Side-chain edits in a minibinder for a SpoIIAA-like protein

The starting design was a 64-residue minibinder of three helices and one strand, modelled against a SpoIIAA-like protein from Xanthomonadaceae. Its second helix lay along a target helix, and its strand paired with a target strand.

Target sequence: MAQASFQIVFSTHPFGLKARVRGEATFESTVAYWYAIVAELDKRPSAGLLLIDEMTGAPLSEEHWRQLVEMMKGGPLERLRIAHVKPMGLERIEYCEIFALEAGMHARVFTDEAEAVLWLRHGLS

Starting binder sequence: MPPLSARAKRVIRFLASGKLSPFESLLIAVYLLALFRDDEGEEERVYTYAELKKKAEEVLEALQ

Here is the predicted structure of the unmutated complex.
Amino acid sequence: MAQASFQIVFSTHPFGLKARVRGEATFESTVAYWYAIVAELDKRPSAGLLLIDEMTGAPLSEEHWRQLVEMMKGGPLERLRIAHVKPMGLERIEYCEIFALEAGMHARVFTDEAEAVLWLRHGLS
Amino acid sequence: MPPLSARAKRVIRFLASGKLSPFESLLIAVYLLALFRDDEGEEERVYTYAELKKKAEEVLEALQ
């Protein structure tokens, strides 16, 4: 019945762009919010991304994560450190990290926001 | 209009090609709306998918 949806909030923090996203995860909604992130980075370049991923629902398949990373090649995600925080667990989001690293992106997944912030700070110093 | 990134130029060429699926067209329109949204000076910028999707559909209609 309800169409997949998300809300994403962008703000600035000392170590880059902070994005908090919540909603129901589907391939459509996930790709869409990453496009919003990329647009924000194209508008306001940053050295780091702190993504707080509060999306719910079934994790994306391995193939969907591969497609997403492929779609993001050639853009700003190749030039910054990406801390992807998923507090509810890392199942299948680890494919995002694996495929991003294979594509030459500096991406890492976390369940703890504080750890992610430290990683971003350390990488920027 | 500010200078466009390589990704923005690639996106615009995709729209102009006429070969995009409805899904691809929607995603590109979402990107363009986020890119050109006038939110200068705002500390916190909030986007909802419903809002972005509705606007993206309006933009795509205008490009035809």
């Amino acid at each position: 019945m309800a169409q997949a949806s998300f809300q994403i909030v962008f703000s600035t923090h000392p170590f880059g762009l902070k994005a908090r996203v919540r909603g129901e995860a589907t391939f459509e909604s996930t790709v869409a919010y990453w496009y919003a992130i990329v647009a924000e980075l194209d508008k306001r370049p940053s050295a780091g991304l702190l993504l707080i991923d509060e999306m719910t629902g079934a994790p994306l398949s391995e193939e969907h994560w591969r497609q997403l990373v492929e779609m993001m090649k050639g853009g700003p995600l190749e030039r910054l450190r990406i801390a992807h925080v998923k507090p509810m667990g890392l199942e299948r989001i680890e494919y995002c990290e694996i495929f991003a690293l294979e594509a030459g992106m500096h991406a890492r997944v976390f369940t703890d926001e504080a750890e992610a912030v430290l990683w971003l700070r350390h990488g920027l110093s | 209009m500010p200078p466009l990134s390589a990704r923005a130029k690639r996106v615009i060429r995709f729209l102009a090609s006429g070969k995009l699926s409805p899904f691809e067209s929607l995603l590109i329109a979402v990107y363009l709306l986020a890119l050109f949204r006038d939110d200068e000076g705002e500390e916190e910028r909030v986007y909802t998918y419903a809002e972005l999707k509705k606007k993206a559909e309006e933009v795509l209609e205008a490009l035809q």

The binder's Phe23, Leu27, Tyr31 and Leu35 covered the target helix from Phe27 to Lys43. Its Arg45, Tyr47 and Tyr49 made backbone hydrogen bonds with target Phe10, Ile8 and Phe6, respectively. Every structure and binding outcome here was computed, not measured. Each design was made from, and compared with, the best one so far, called the template.

The first design combined Tyr31 to Ile with Arg37 to Tyr. Tyr31 had rested against target Tyr35, Val38 and Ala39 and hydrogen-bonded to Asp42, while the loop backbone at Arg37 bonded to target Lys43. The pair was predicted to weaken binding greatly, and no reliable pose emerged. Losing the tyrosine's contacts may have mattered, but neither edit was tested alone.

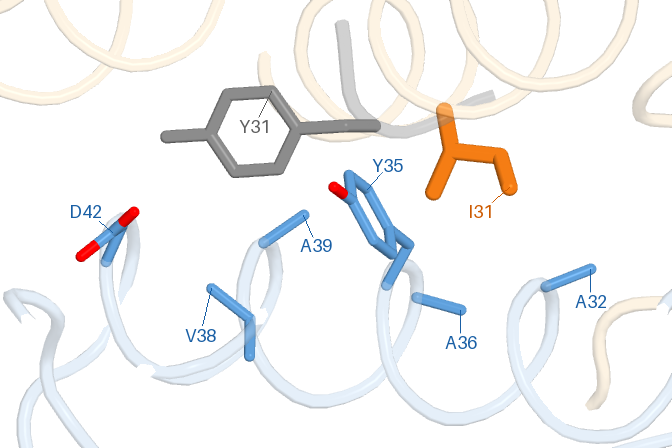
Tyr31 to Ile, overlaid on the earlier pose near target Tyr35, Val38, Ala39 and Asp42, with the old side chain gray, the new one orange and target residues blue. These views use one predicted model apiece and draw its polar contacts as dashes; some don't hold up in repeat predictions, and the text doesn't count them.

On the binder strand, Arg45 to Met replaced a residue that touched target Phe10 and the like-charged Arg44 and formed a salt bridge with Glu40. This design scored below the template. Its placement was uncertain, so the cause remained open.

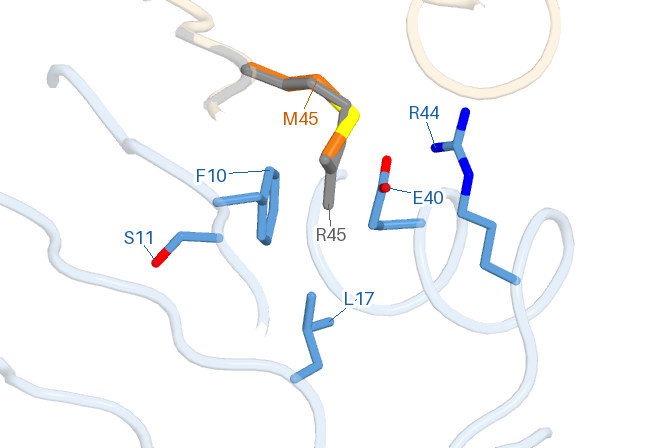
Arg45 to Met, with target Phe10, Glu40 and Arg44.

Leu26 to Asn came together with Asp39 to Tyr. Leu26, in the second helix, had only grazed target Glu28, whereas loop residue Asp39 formed salt bridges with target Lys43 and Arg44, close to Glu40. The design underperformed badly in silico and could not be placed reliably. Lost charge pairing or a helix destabilized by asparagine could each have contributed.

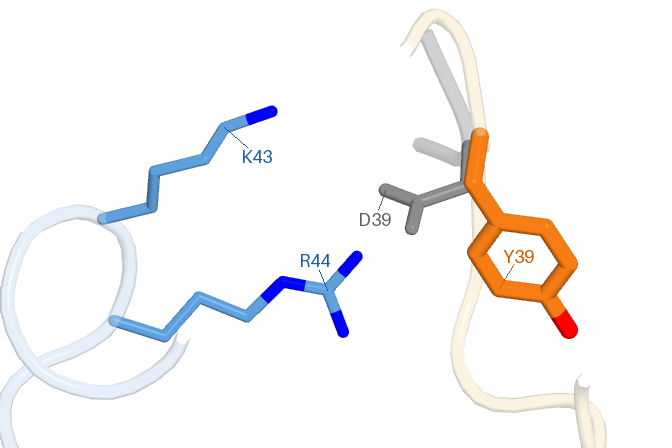
Asp39 to Tyr, with target Lys43 and Arg44.

Arg45 to Tyr put an aromatic ring where arginine had met target Phe10, Glu40 and Arg44. The edit was predicted to be damaging. There was no dependable pose from which to read a reason.

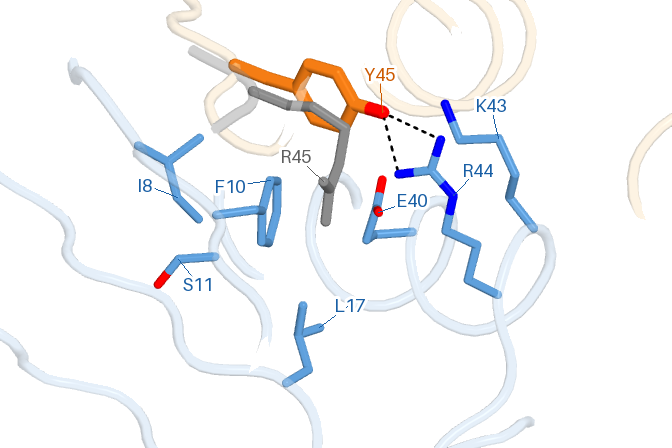
Arg45 to Tyr, with target Ile8, Phe10, Glu40 and Arg44.

Another design paired Arg37 to Trp with Ala50 to His. Arg37 had bonded to target Lys43 through its backbone, and Ala50, in the third helix, lightly brushed target Ser5. The result was expected to be a weaker binder. With its pose unresolved, the effect could not be assigned to either edit, and the starting design remained the template.

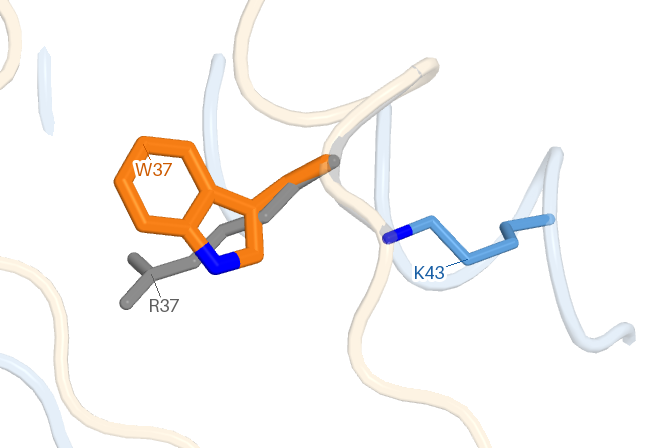
Arg37 to Trp, beside target Lys43.

In the first helix, Arg7 to Phe changed a residue that leaned on target Val38 and hydrogen-bonded to the backbone of Met71, Met72 and Lys73. This edit was predicted to strengthen binding greatly and was carried forward. The ring settled against target Tyr35, Val38, Gly74, Gly75 and Pro76. Elsewhere, binder Arg10 gained a hydrogen bond to the target Lys73 backbone, binder Tyr47 gained one to target Lys43, and binder Tyr49 reached target Ala4. Burying a flat ring between the target's helix and its glycine-containing loop probably paid better than polar bonds that compete with water.

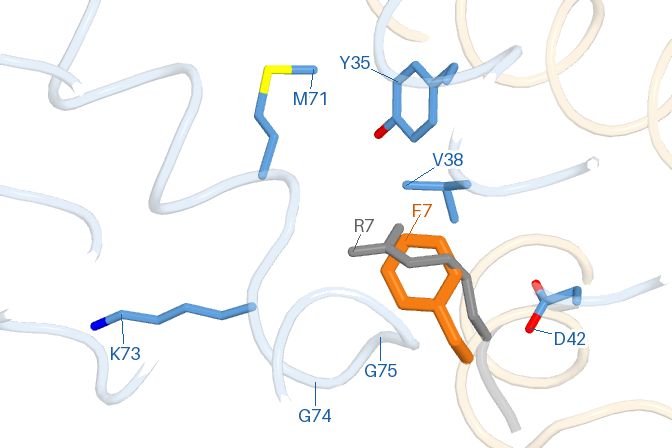
Arg7 to Phe, with target Tyr35, Val38, Met71, Lys73, Gly74 and Gly75.

Arg45 to Tyr was then tried on the Phe7 template, again removing the arginine beside target Phe10, Glu40 and Arg44. It scored far below that template and gave no trustworthy pose. Phe7 evidently did not make tyrosine acceptable here.

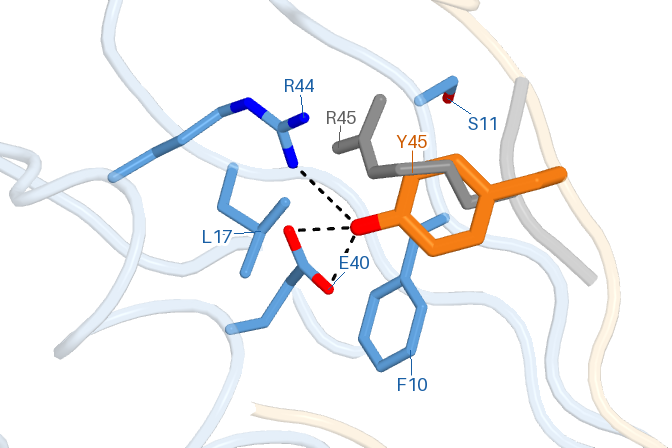
Arg45 to Tyr, with target Phe10, Leu17, Glu40 and Arg44.

Val46 to Leu lengthened a strand residue that lay against target Gln7 and Val9. The edit was predicted to be highly damaging. Leucine kept the Val9 contact but lost Gln7. Valine branches at its beta carbon, a shape that favors strands, so leucine may have supported the pairing less well.

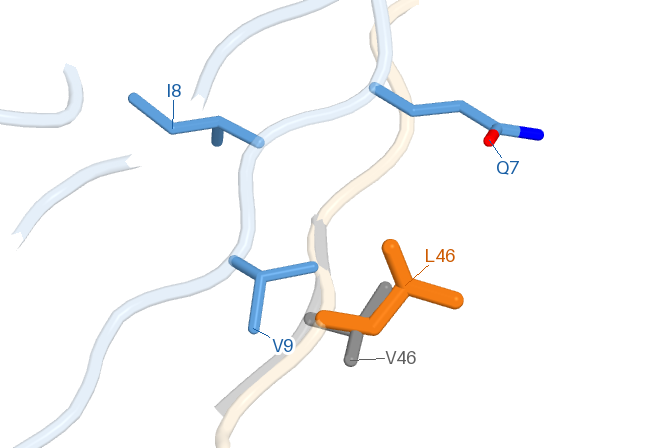
Val46 to Leu, with target Gln7, Ile8 and Val9.

Ser5 to Arg altered a binder loop residue that hydrogen-bonded to target Asp42. The design underperformed the template in silico. Arginine lay against Asp42, formed a salt bridge with it and bonded to its backbone, and binder Leu35 also touched it. However, binder Phe7 lost target Gly74, Gly75 and Pro76, which probably cost more than the new contacts returned.

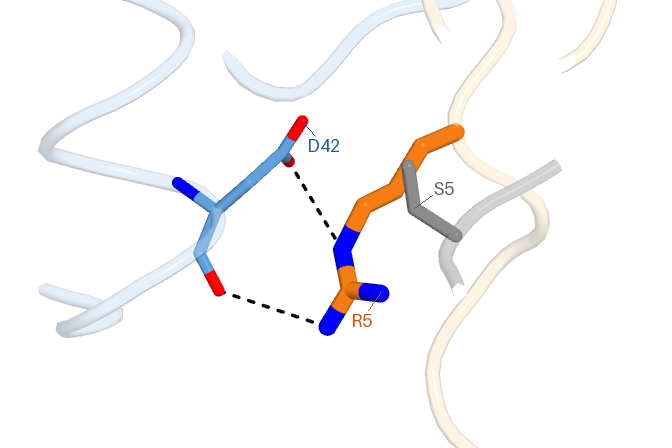
Ser5 to Arg, beside target Asp42.

Arg45 to Trp brought the largest side chain to the position facing target Phe10, Glu40 and Arg44. This design was expected to be a much weaker binder. Tryptophan kept the backbone pairing, touched those three residues plus Ser11, Thr12 and Leu17, and hydrogen-bonded to Glu40. Elsewhere, binder Phe23 lost target Phe27, while binder Leu35 traded target Ala39 for Asp42 and binder Tyr47 traded target Lys43 for Glu40. The bulky ring may have won its local contacts by shifting the rest of the interface.

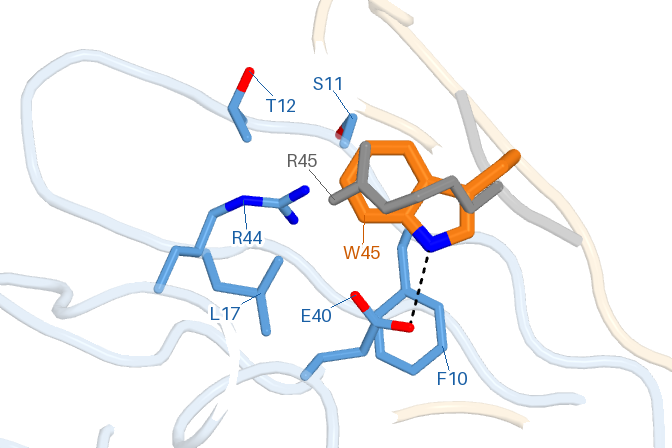
Arg45 to Trp, with target Phe10, Ser11, Thr12, Leu17, Glu40 and Arg44.

Met1 to Ser was combined with Leu27 to Met. Met1 had no lasting target contact, while Leu27, in the second helix, sat against target Val31, Ala32 and Tyr35. The design scored above the template, and both edits were kept. Met27 held the same three partners, Ser1 made no consistent contact, and binder Phe23 gained target Val31. Flexible methionine may have let the helices fit more closely, although its effect was not isolated.

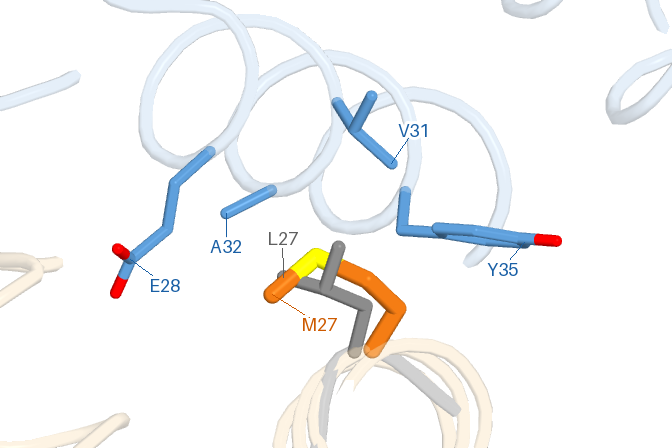
Leu27 to Met, with target Glu28, Val31, Ala32 and Tyr35.

Next along that helix, Ile28 to Lys replaced a residue with no persistent target partner. The edit was predicted to be advantageous and joined the template. Lysine hydrogen-bonded to target Tyr35, though binder Phe7 lost touch with target Pro76. The long side chain with its polar tip probably helped by offering a bond that isoleucine could not make.

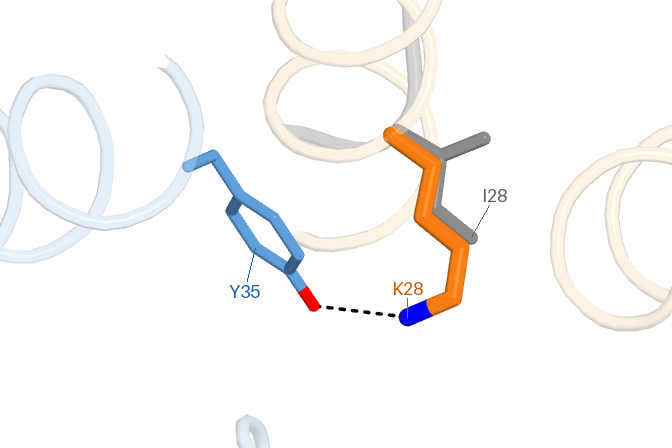
Ile28 to Lys, beside target Tyr35.

Tyr47 to Gln removed a ring on the binder strand that covered target Ile8 and Phe10 and hydrogen-bonded to Lys43. The edit was predicted to be tolerated, with no clear gain, so the template kept tyrosine. Glutamine retained only the backbone bond to Ile8, suggesting that strand pairing mattered more here than the ring.

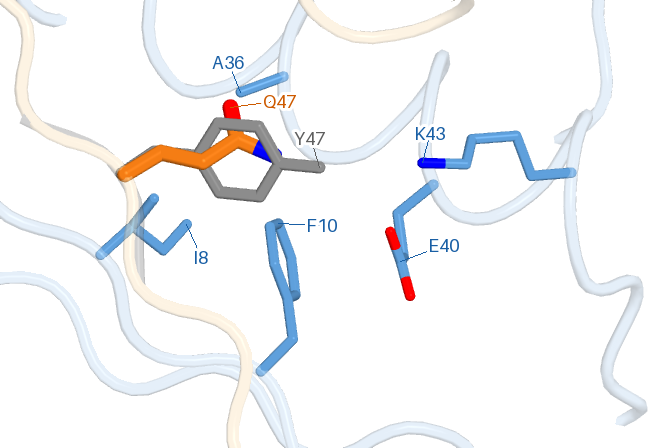
Tyr47 to Gln, with target Ile8, Phe10 and Lys43.

Phe7 to Leu put a smaller hydrophobic group where the ring had met target Tyr35, Val38, Gly74 and Gly75. It was predicted to weaken binding. Leucine lost those contacts and merely skimmed target Asp42. The site appeared to need the ring's reach and shape as well as its nonpolar character.

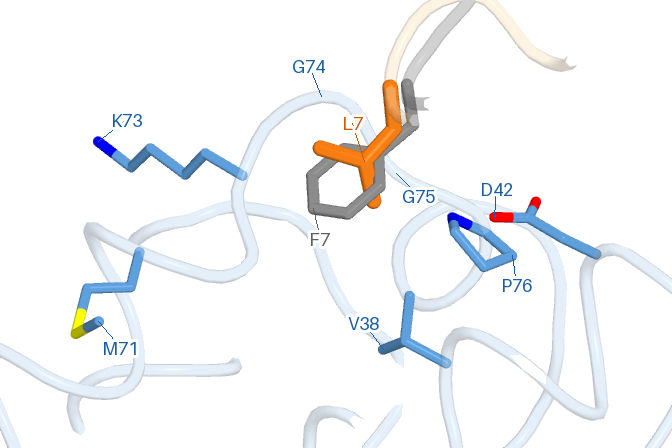
Phe7 to Leu, with target Val38, Asp42, Gly74 and Gly75.

Arg45 to Ile placed a short, branched side chain where arginine touched target Phe10 and Arg44 and paired with Glu40. The design scored about level with the template and was not adopted. Isoleucine kept both the backbone bond and the packing with Phe10. Binder Tyr47 gained a hydrogen bond to target Glu40, and binder Leu35 lost target Lys43. The salt bridge thus seemed dispensable, at least on this template. Isoleucine's compact, strand-favoring shape might explain why it fared better than methionine, tyrosine or tryptophan, though those were tried on earlier templates.

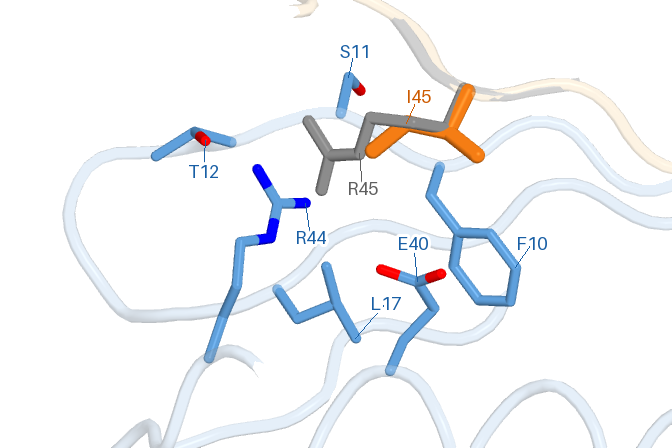
Arg45 to Ile, with target Phe10, Glu40 and Arg44.

Val46 to Thr introduced a hydroxyl into the strand residue touching target Gln7 and Val9. Predicted binding was essentially unchanged, and valine stayed. Threonine preserved both contacts. Since it shares valine's beta branching and leucine does not, shape probably counted for more here than hydrophobicity.

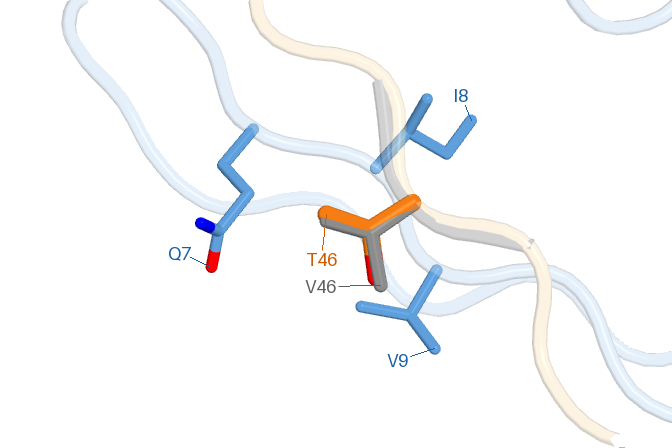
Val46 to Thr, with target Gln7, Ile8 and Val9.

The best design overall carried Met1 to Ser, Arg7 to Phe, Leu27 to Met and Ile28 to Lys. It had a confidently modelled interface and was expected to be a far stronger binder than the start.

Final binder sequence: SPPLSAFAKRVIRFLASGKLSPFESLMKAVYLLALFRDDEGEEERVYTYAELKKKAEEVLEALQ

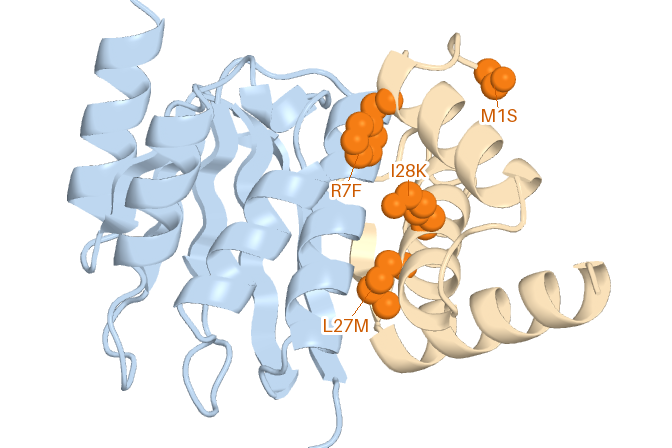
The final complex, with the target pale blue, the binder pale orange and side chains that differ from the start as orange spheres.

Against this target, the predictions favored phenylalanine over arginine or leucine at binder position 7, facing target Tyr35, Val38, Gly74 and Gly75. Along the target helix, they favored a largely nonpolar binder face of Phe23, Met27, Tyr31 and Leu35, with Lys28 hydrogen-bonding to target Tyr35. Binder Tyr31 and Asp39 seemed worth keeping for their polar bonds to target Asp42, Lys43 and Arg44, although each was changed only alongside another residue.

On the binder strand, the predictions favored intact backbone pairing, with arginine or isoleucine at 45 and a small beta-branched residue at 46, while 47 accepted tyrosine or glutamine. They argued against methionine, tyrosine or tryptophan at 45, leucine at 46 and arginine at 5, and more generally against large side chains that add local contacts while disturbing packing elsewhere.